The target is a HypC/HybG/HupF family hydrogenase formation chaperone.

Target sequence: MCLAIPAKILEVNGDVAKVDFGQGVAREVNVMLVNAKVGEYVLVHAGYAIEKLDQKAAEESLNTWREVLEQT

Starting minibinder sequence: HEELVERFREVAEEARDLLPPHVVRLFYSTFRALQRLLERAGEMGDPELYENAIEDMEALIELLAKLVEKKKKANQ

Here is the predicted structure of the unmutated complex.
Amino acid sequence: MCLAIPAKILEVNGDVAKVDFGQGVAREVNVMLVNAKVGEYVLVHAGYAIEKLDQKAAEESLNTWREVLEQT
Amino acid sequence: HEELVERFREVAEEARDLLPPHVVRLFYSTFRALQRLLERAGEMGDPELYENAIEDMEALIELLAKLVEKKKKANQ
Repeated sequence: MCLAIPAKILEVNGDVAKVDFGQGVAREVNVMLVNAKVGEYVLVHAGYAIEKLDQKAAEESLNTWREVLEQT
Repeated sequence: HEELVERFREVAEEARDLLPPHVVRLFYSTFRALQRLLERAGEMGDPELYENAIEDMEALIELLAKLVEKKKKANQ
């Protein structure tokens, strides 16, 4: 995956959060650019959470990215 | 980076005629999120983040162009 992928916030510790990209594997991202809380969804780019999303928007975005990337 | 905006608009206009609306919306929303990140990276004085945002804006344009080209060939 690549450019800006939705993920769910699992934990927040200062400026660092663990997030789930829907595969069950937690990864660390920097959240200094947003005010995100556990359970919220964010777009992740280059190790940063760059924008908050509601759950429905996050799910739709992820599904569309799967469509696009399977065709290329 | 105004050049990237124009390139994106050109490809996205072509994409509107060929690709499903929800795909085109994804590319627009992603590009705009990267534009906002680029602004914030410039304000922060973070050249690595700034350059990463530029690279991903370019990659997004290339991916959209690839989808458009693929759809054109399928329509031949």

All structures and binding effects described here are computational predictions, with no experimental measurement behind them.

The first variant, A33M/L67V, is inferior to the starting design by the score. Binder A33, on helix 2, grazes target L43, I50 and E51, while binder L67, on helix 3, rests against target V68 and T72. The variant cannot be placed reliably on the target, so its contacts are unknown. Methionine may be too long for its site or valine too short, but the effects cannot be separated. The starting design remains the current lead.

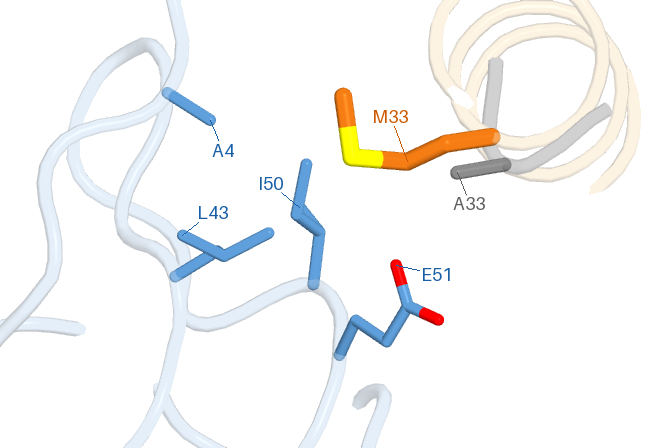
A33M beside target A4, L43, I50 and E51, with the old side chain in gray, the new one in orange and target residues in blue. The close-ups each come from a single predicted structure, whose polar contacts are dashed; the discussion ignores those that don't recur across predictions.

D56A, on helix 3, is computed to be favorable. The aspartate lies against target L3 and H45 and hydrogen-bonds to the histidine. Alanine only brushes these residues, and binder N52 takes over as the hydrogen-bond partner of target H45. A likely explanation is that the binder avoids partly burying a charge beside a leucine, while the histidine stays satisfied. This variant becomes the current lead.

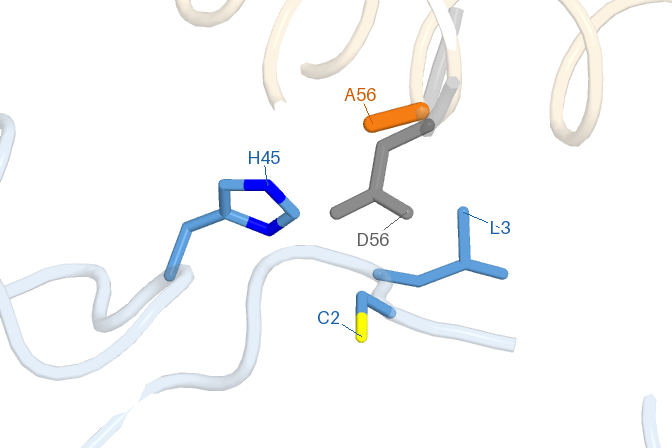
D56A with target C2, L3 and H45.

Adding L63M/L67Q gives a variant that is inferior by the score, and it is dropped. Both helix 3 positions keep their partners: binder 63 meets target W65, and binder 67 meets target V68. The contacts therefore do not explain the decline, although flexible methionine and polar glutamine may suit this nonpolar surface less well than leucine.

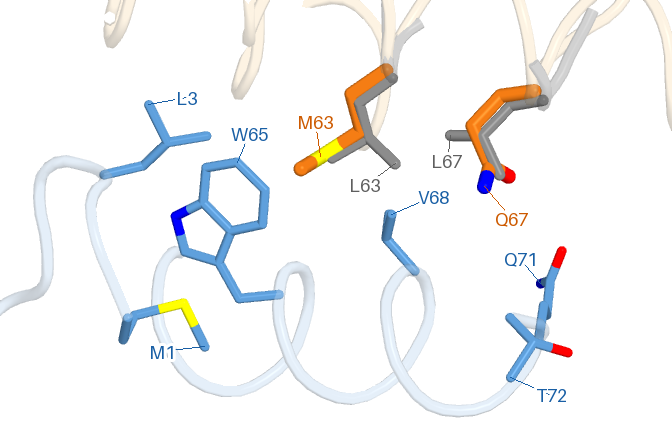
L63M/L67Q near target L3, W65, V68, Q71 and T72.

D17R is computed to be about neutral. Neither aspartate nor arginine at this helix 1 position keeps contact with the target, which probably explains why even a charge reversal matters so little. The current lead retains D17.

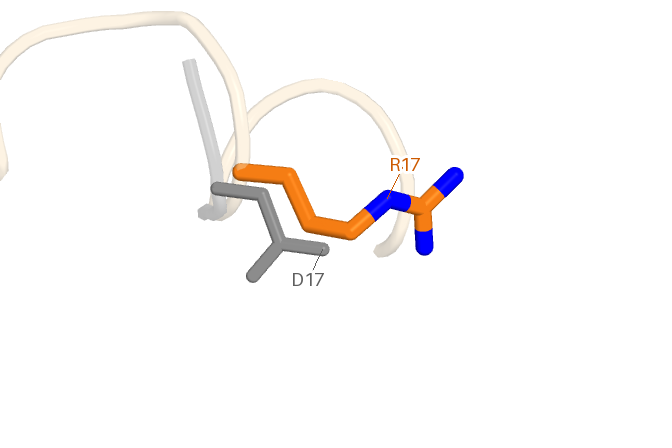
D17R, with no target residue near enough to be drawn.

L26T, on helix 2, is computed to be strongly unfavorable. Like leucine, threonine sits against target S61, T64 and W65, and it adds a hydrogen bond to T64. The surroundings shift, however: binder H22 trades its packing on target T64 for E60, and binder L63 loses target W65. Binder R25 gains a salt bridge to target E60, and binder A33 settles against target E51. The new interactions apparently cannot replace a larger hydrophobic side chain beside the tryptophan, and L26 stays.

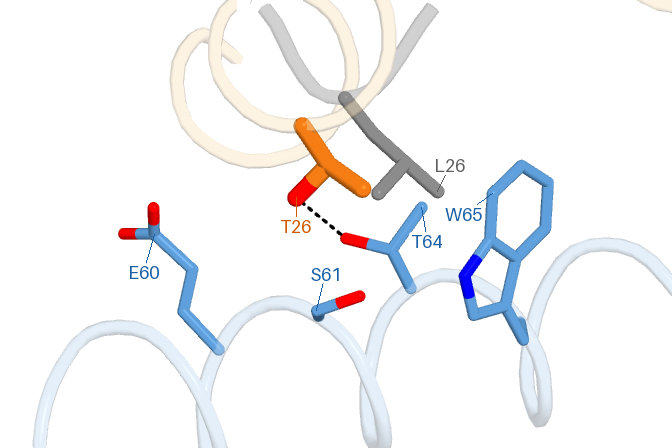
L26T among target E60, S61, T64 and W65.

By the score, R40E is inferior to the current lead. Binder R40, on helix 2, leans on target L33 and hydrogen-bonds to its backbone. Glutamate keeps the packing but loses the bond, while binder A33 and L67 gain contacts with target I50 and T72, respectively. The cost may come from the reversed charge or from glutamate's inability to donate a hydrogen bond to a backbone carbonyl. Arginine is retained.

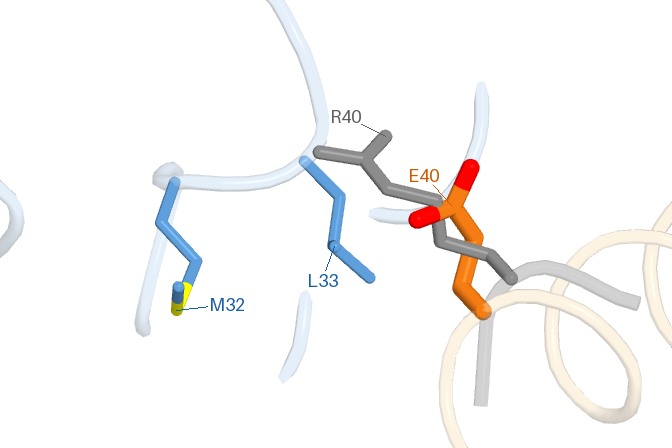
R40E next to target M32 and L33.

The pair F27Y/L63M is computed to be unfavorable and is not kept. Binder F27, on helix 2, contacts target V68, whereas tyrosine meets target W65 and binder V23 picks up V68. Methionine at binder 63 touches W65 just as leucine does. L63M has now appeared in two inferior variants, which casts suspicion on it, but the added hydroxyl and changed partner at position 27 could also be responsible.

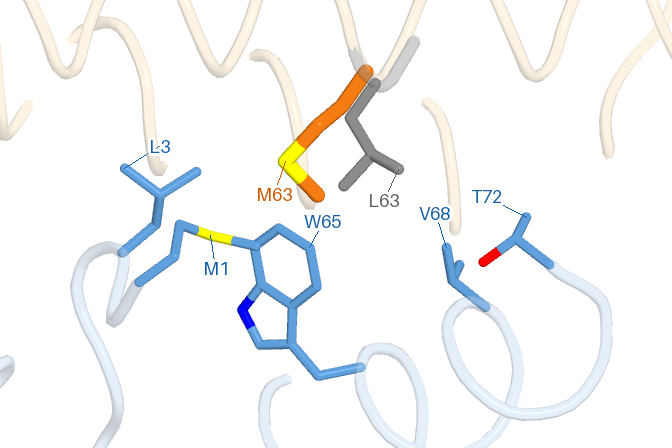
L63M with target M1, L3, W65, V68 and T72.

R36K/L49I/L67Q is far inferior by the score. Binder R36, on helix 2, forms a salt bridge with target E51, which the shorter lysine hardly reaches. On helix 3, positions 49 and 67 still meet target Y48 and V68, respectively, but the hydrogen bond from binder N52 to target H45 disappears. The lost polar links are plausible causes, though no substitution is tested alone. The current lead is unchanged.

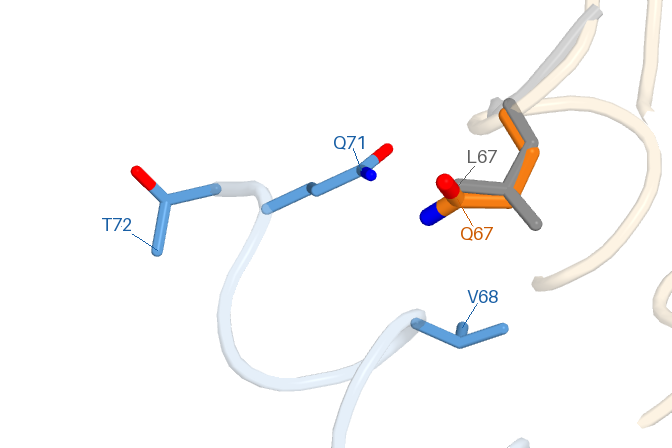
L67Q beside target V68, Q71 and T72.

H22P/T30S, both on helix 2, is computed to be strongly unfavorable and is discarded. In the current lead, binder H22 lies against target T64 and E67 and hydrogen-bonds to E67, while binder T30 lightly touches target A4 and W65. No dependable arrangement of the complex emerges for the variant. Proline cannot reproduce the histidine's hydrogen bond, and serine lacks threonine's methyl group, so either could contribute.

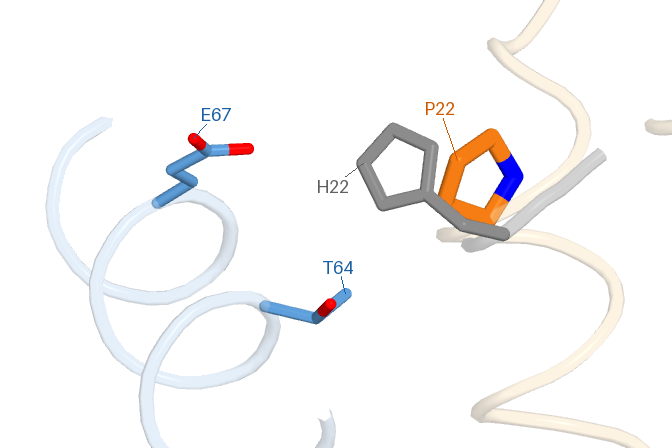
H22P near target T64 and E67.

With R40Y/A59L, the design is far inferior by the score. Tyrosine replaces the arginine that bonds to the backbone of target L33, and leucine enlarges a helix 3 position that has no lasting target contact. The variant's placement is too uncertain to reveal new contacts. A poorly fitting ring and crowding around binder position 59 are both possible, and neither substitution is carried forward.

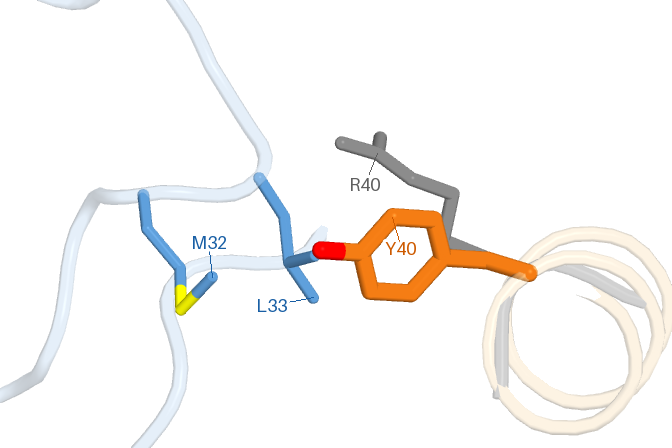
R40Y beside target M32 and L33, with the variant laid onto the earlier design's pose.

V23Q leaves the score essentially level. Valine at this helix 2 position only skims target T64, E67 and V68. Glutamine packs against T64 and V68 and hydrogen-bonds to E67, and binder L67 gains contact with target Q71 and T72. These additions bring no clear predicted benefit, perhaps because ordering and dehydrating a flexible polar side chain offsets them. The current lead keeps valine.

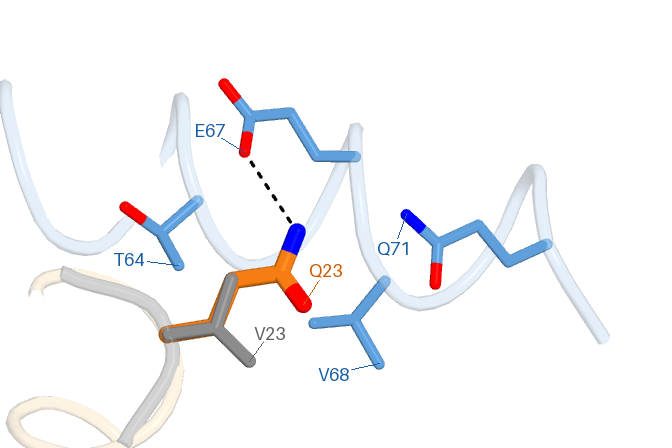
V23Q with target T64, E67, V68 and Q71.

L37F/N52S is superior by the score and becomes the current lead. On helix 2, binder L37 contacts target I50, whereas phenylalanine spans target L33, H45 and I50. On helix 3, serine preserves the asparagine's hydrogen bond to target H45 and adds one involving the backbone. Binder R40 loses its bond to the backbone of target L33. Broader aromatic packing, better bonding to the histidine, or both may outweigh that loss.

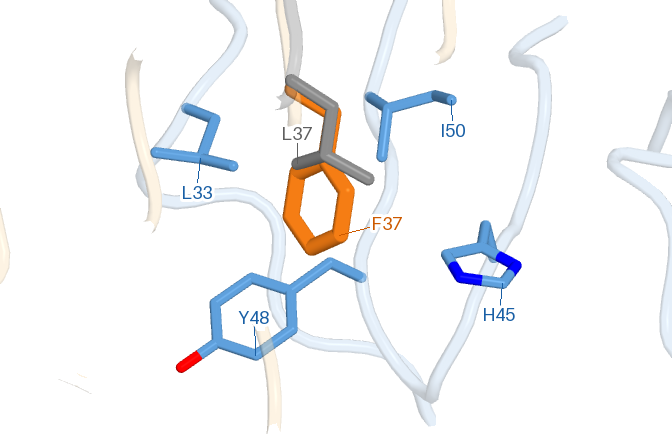
L37F among target L33, H45, Y48 and I50.

A33P is computed to be favorable. Where alanine makes only glancing contact with target L43, I50 and E51, proline nestles against all of them. Binder L34 also gains target I50, while binder F27 loses target V68. Proline usually strains a helix, but here its compact ring seems to fit the target's strand surface, and it may also adjust how helix 2 lies. The substitution joins the current lead.

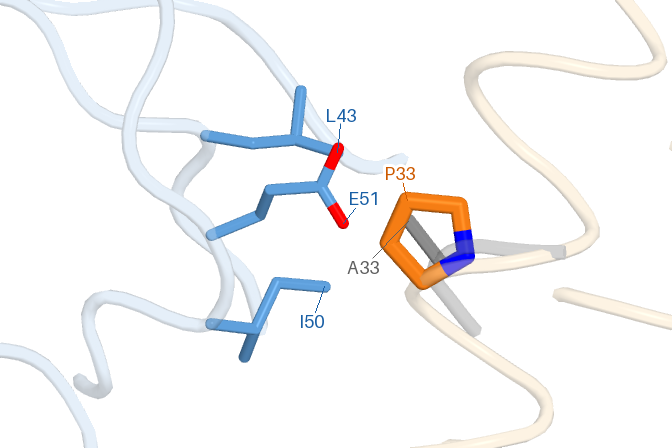
A33P facing target L43, I50 and E51.

S29R/I54A is comparable to the current lead by the score and is not adopted. Binder S29, on helix 2, scarcely reaches target L43, whereas arginine extends along target A57 and forms a salt bridge with target E60. Binder position 54, on helix 3, has no persistent target contact with either side chain, and binder F27 loses its contact with target W65. The salt bridge may be worth little, or its benefit may be cancelled by the other changes.

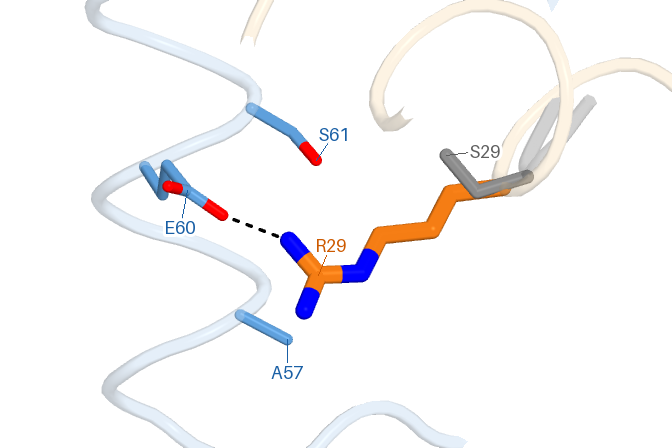
S29R near target A57, E60 and S61.

The combination S29R/A41M/E62N is computed to be favorable and becomes the current lead. Binder R29 again exchanges serine's faint contact for target A57 and E60. On helix 2, M41 reaches target L33, where alanine has no stable contact, while position 62 on helix 3 stays out of the interface. Binder T30 gains packing against target A4, and binder R40 recovers its bond to the L33 backbone, but binder F27 and F37 lose target W65 and Y48, respectively. Since the previous S29R variant is neutral, the hydrophobic reach of M41 is an attractive explanation, though no variant isolates it.

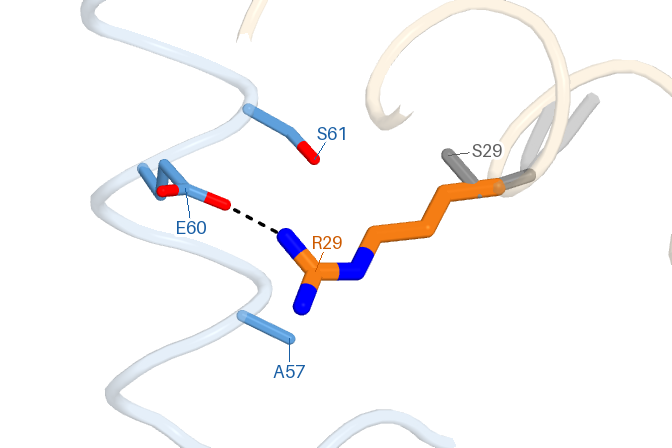
S29R alongside target A57, E60 and S61.

E10R/K70R is computed to make no appreciable difference, and the current lead stands. Binder position 10, on helix 1, does not engage the target before or after. On helix 3, R70 keeps the lysine's hydrogen bond to the backbone of target Q71 and adds packing against that residue, suggesting that either basic side chain can serve.

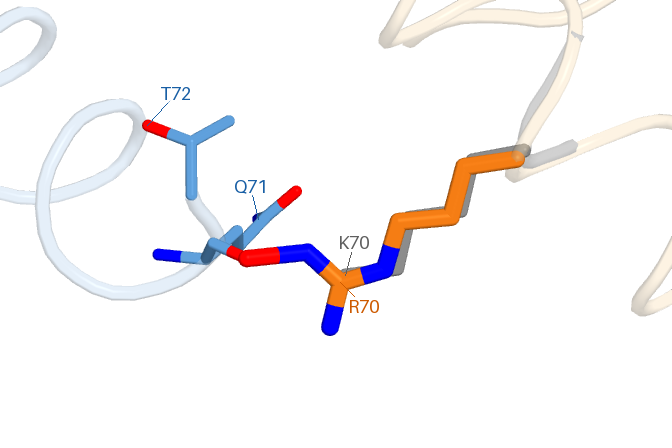
K70R beside target Q71 and T72.

The best design overall carries S29R/A33P/L37F/A41M/N52S/D56A/E62N. It is far superior to the starting design by the score, and its interface is predicted with confidence.

Final sequence: HEELVERFREVAEEARDLLPPHVVRLFYRTFRPLQRFLERMGEMGDPELYESAIEAMEALINLLAKLVEKKKKANQ

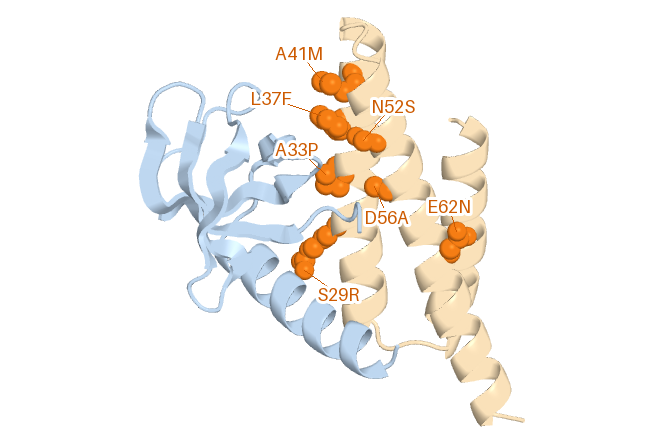
The whole final complex, with the target in pale blue, the binder in pale orange and side chains that differ from the start as orange spheres.

The predictions favor a binder that uses helices 2 and 3 to cover two nonpolar regions of this target. On the target's helix, binder L26, T30, L60 and L63 surround W65, and binder L67 meets V68. On the target's strands and loops, they favor a compact proline at binder 33 against L43 and E51, and a small, uncharged residue at binder 56 near L3 and H45. Binder L34, an aromatic F37 and a long hydrophobic M41 together cover target L33, H45 and I50, although F37 and M41 are supported only in combination with other substitutions.

Around this packing, the favored design pairs binder R36 with target E51, and binder R25 and R29 with target E60. It also hydrogen-bonds binder H22 to target E67, binder S52 to target H45, and binder R40 and K70 to the target backbone.

The predictions argue against threonine at binder 26 and against acidic side chains at binder 40 and 56. Combined substitutions give less certain warnings against proline at 22, methionine at 33, lysine at 36, tyrosine at 40, and replacing the binder's leucines at 63 and 67. An extra hydrogen bond or salt bridge does not reliably improve predicted binding, so it is best added where the hydrophobic packing stays intact.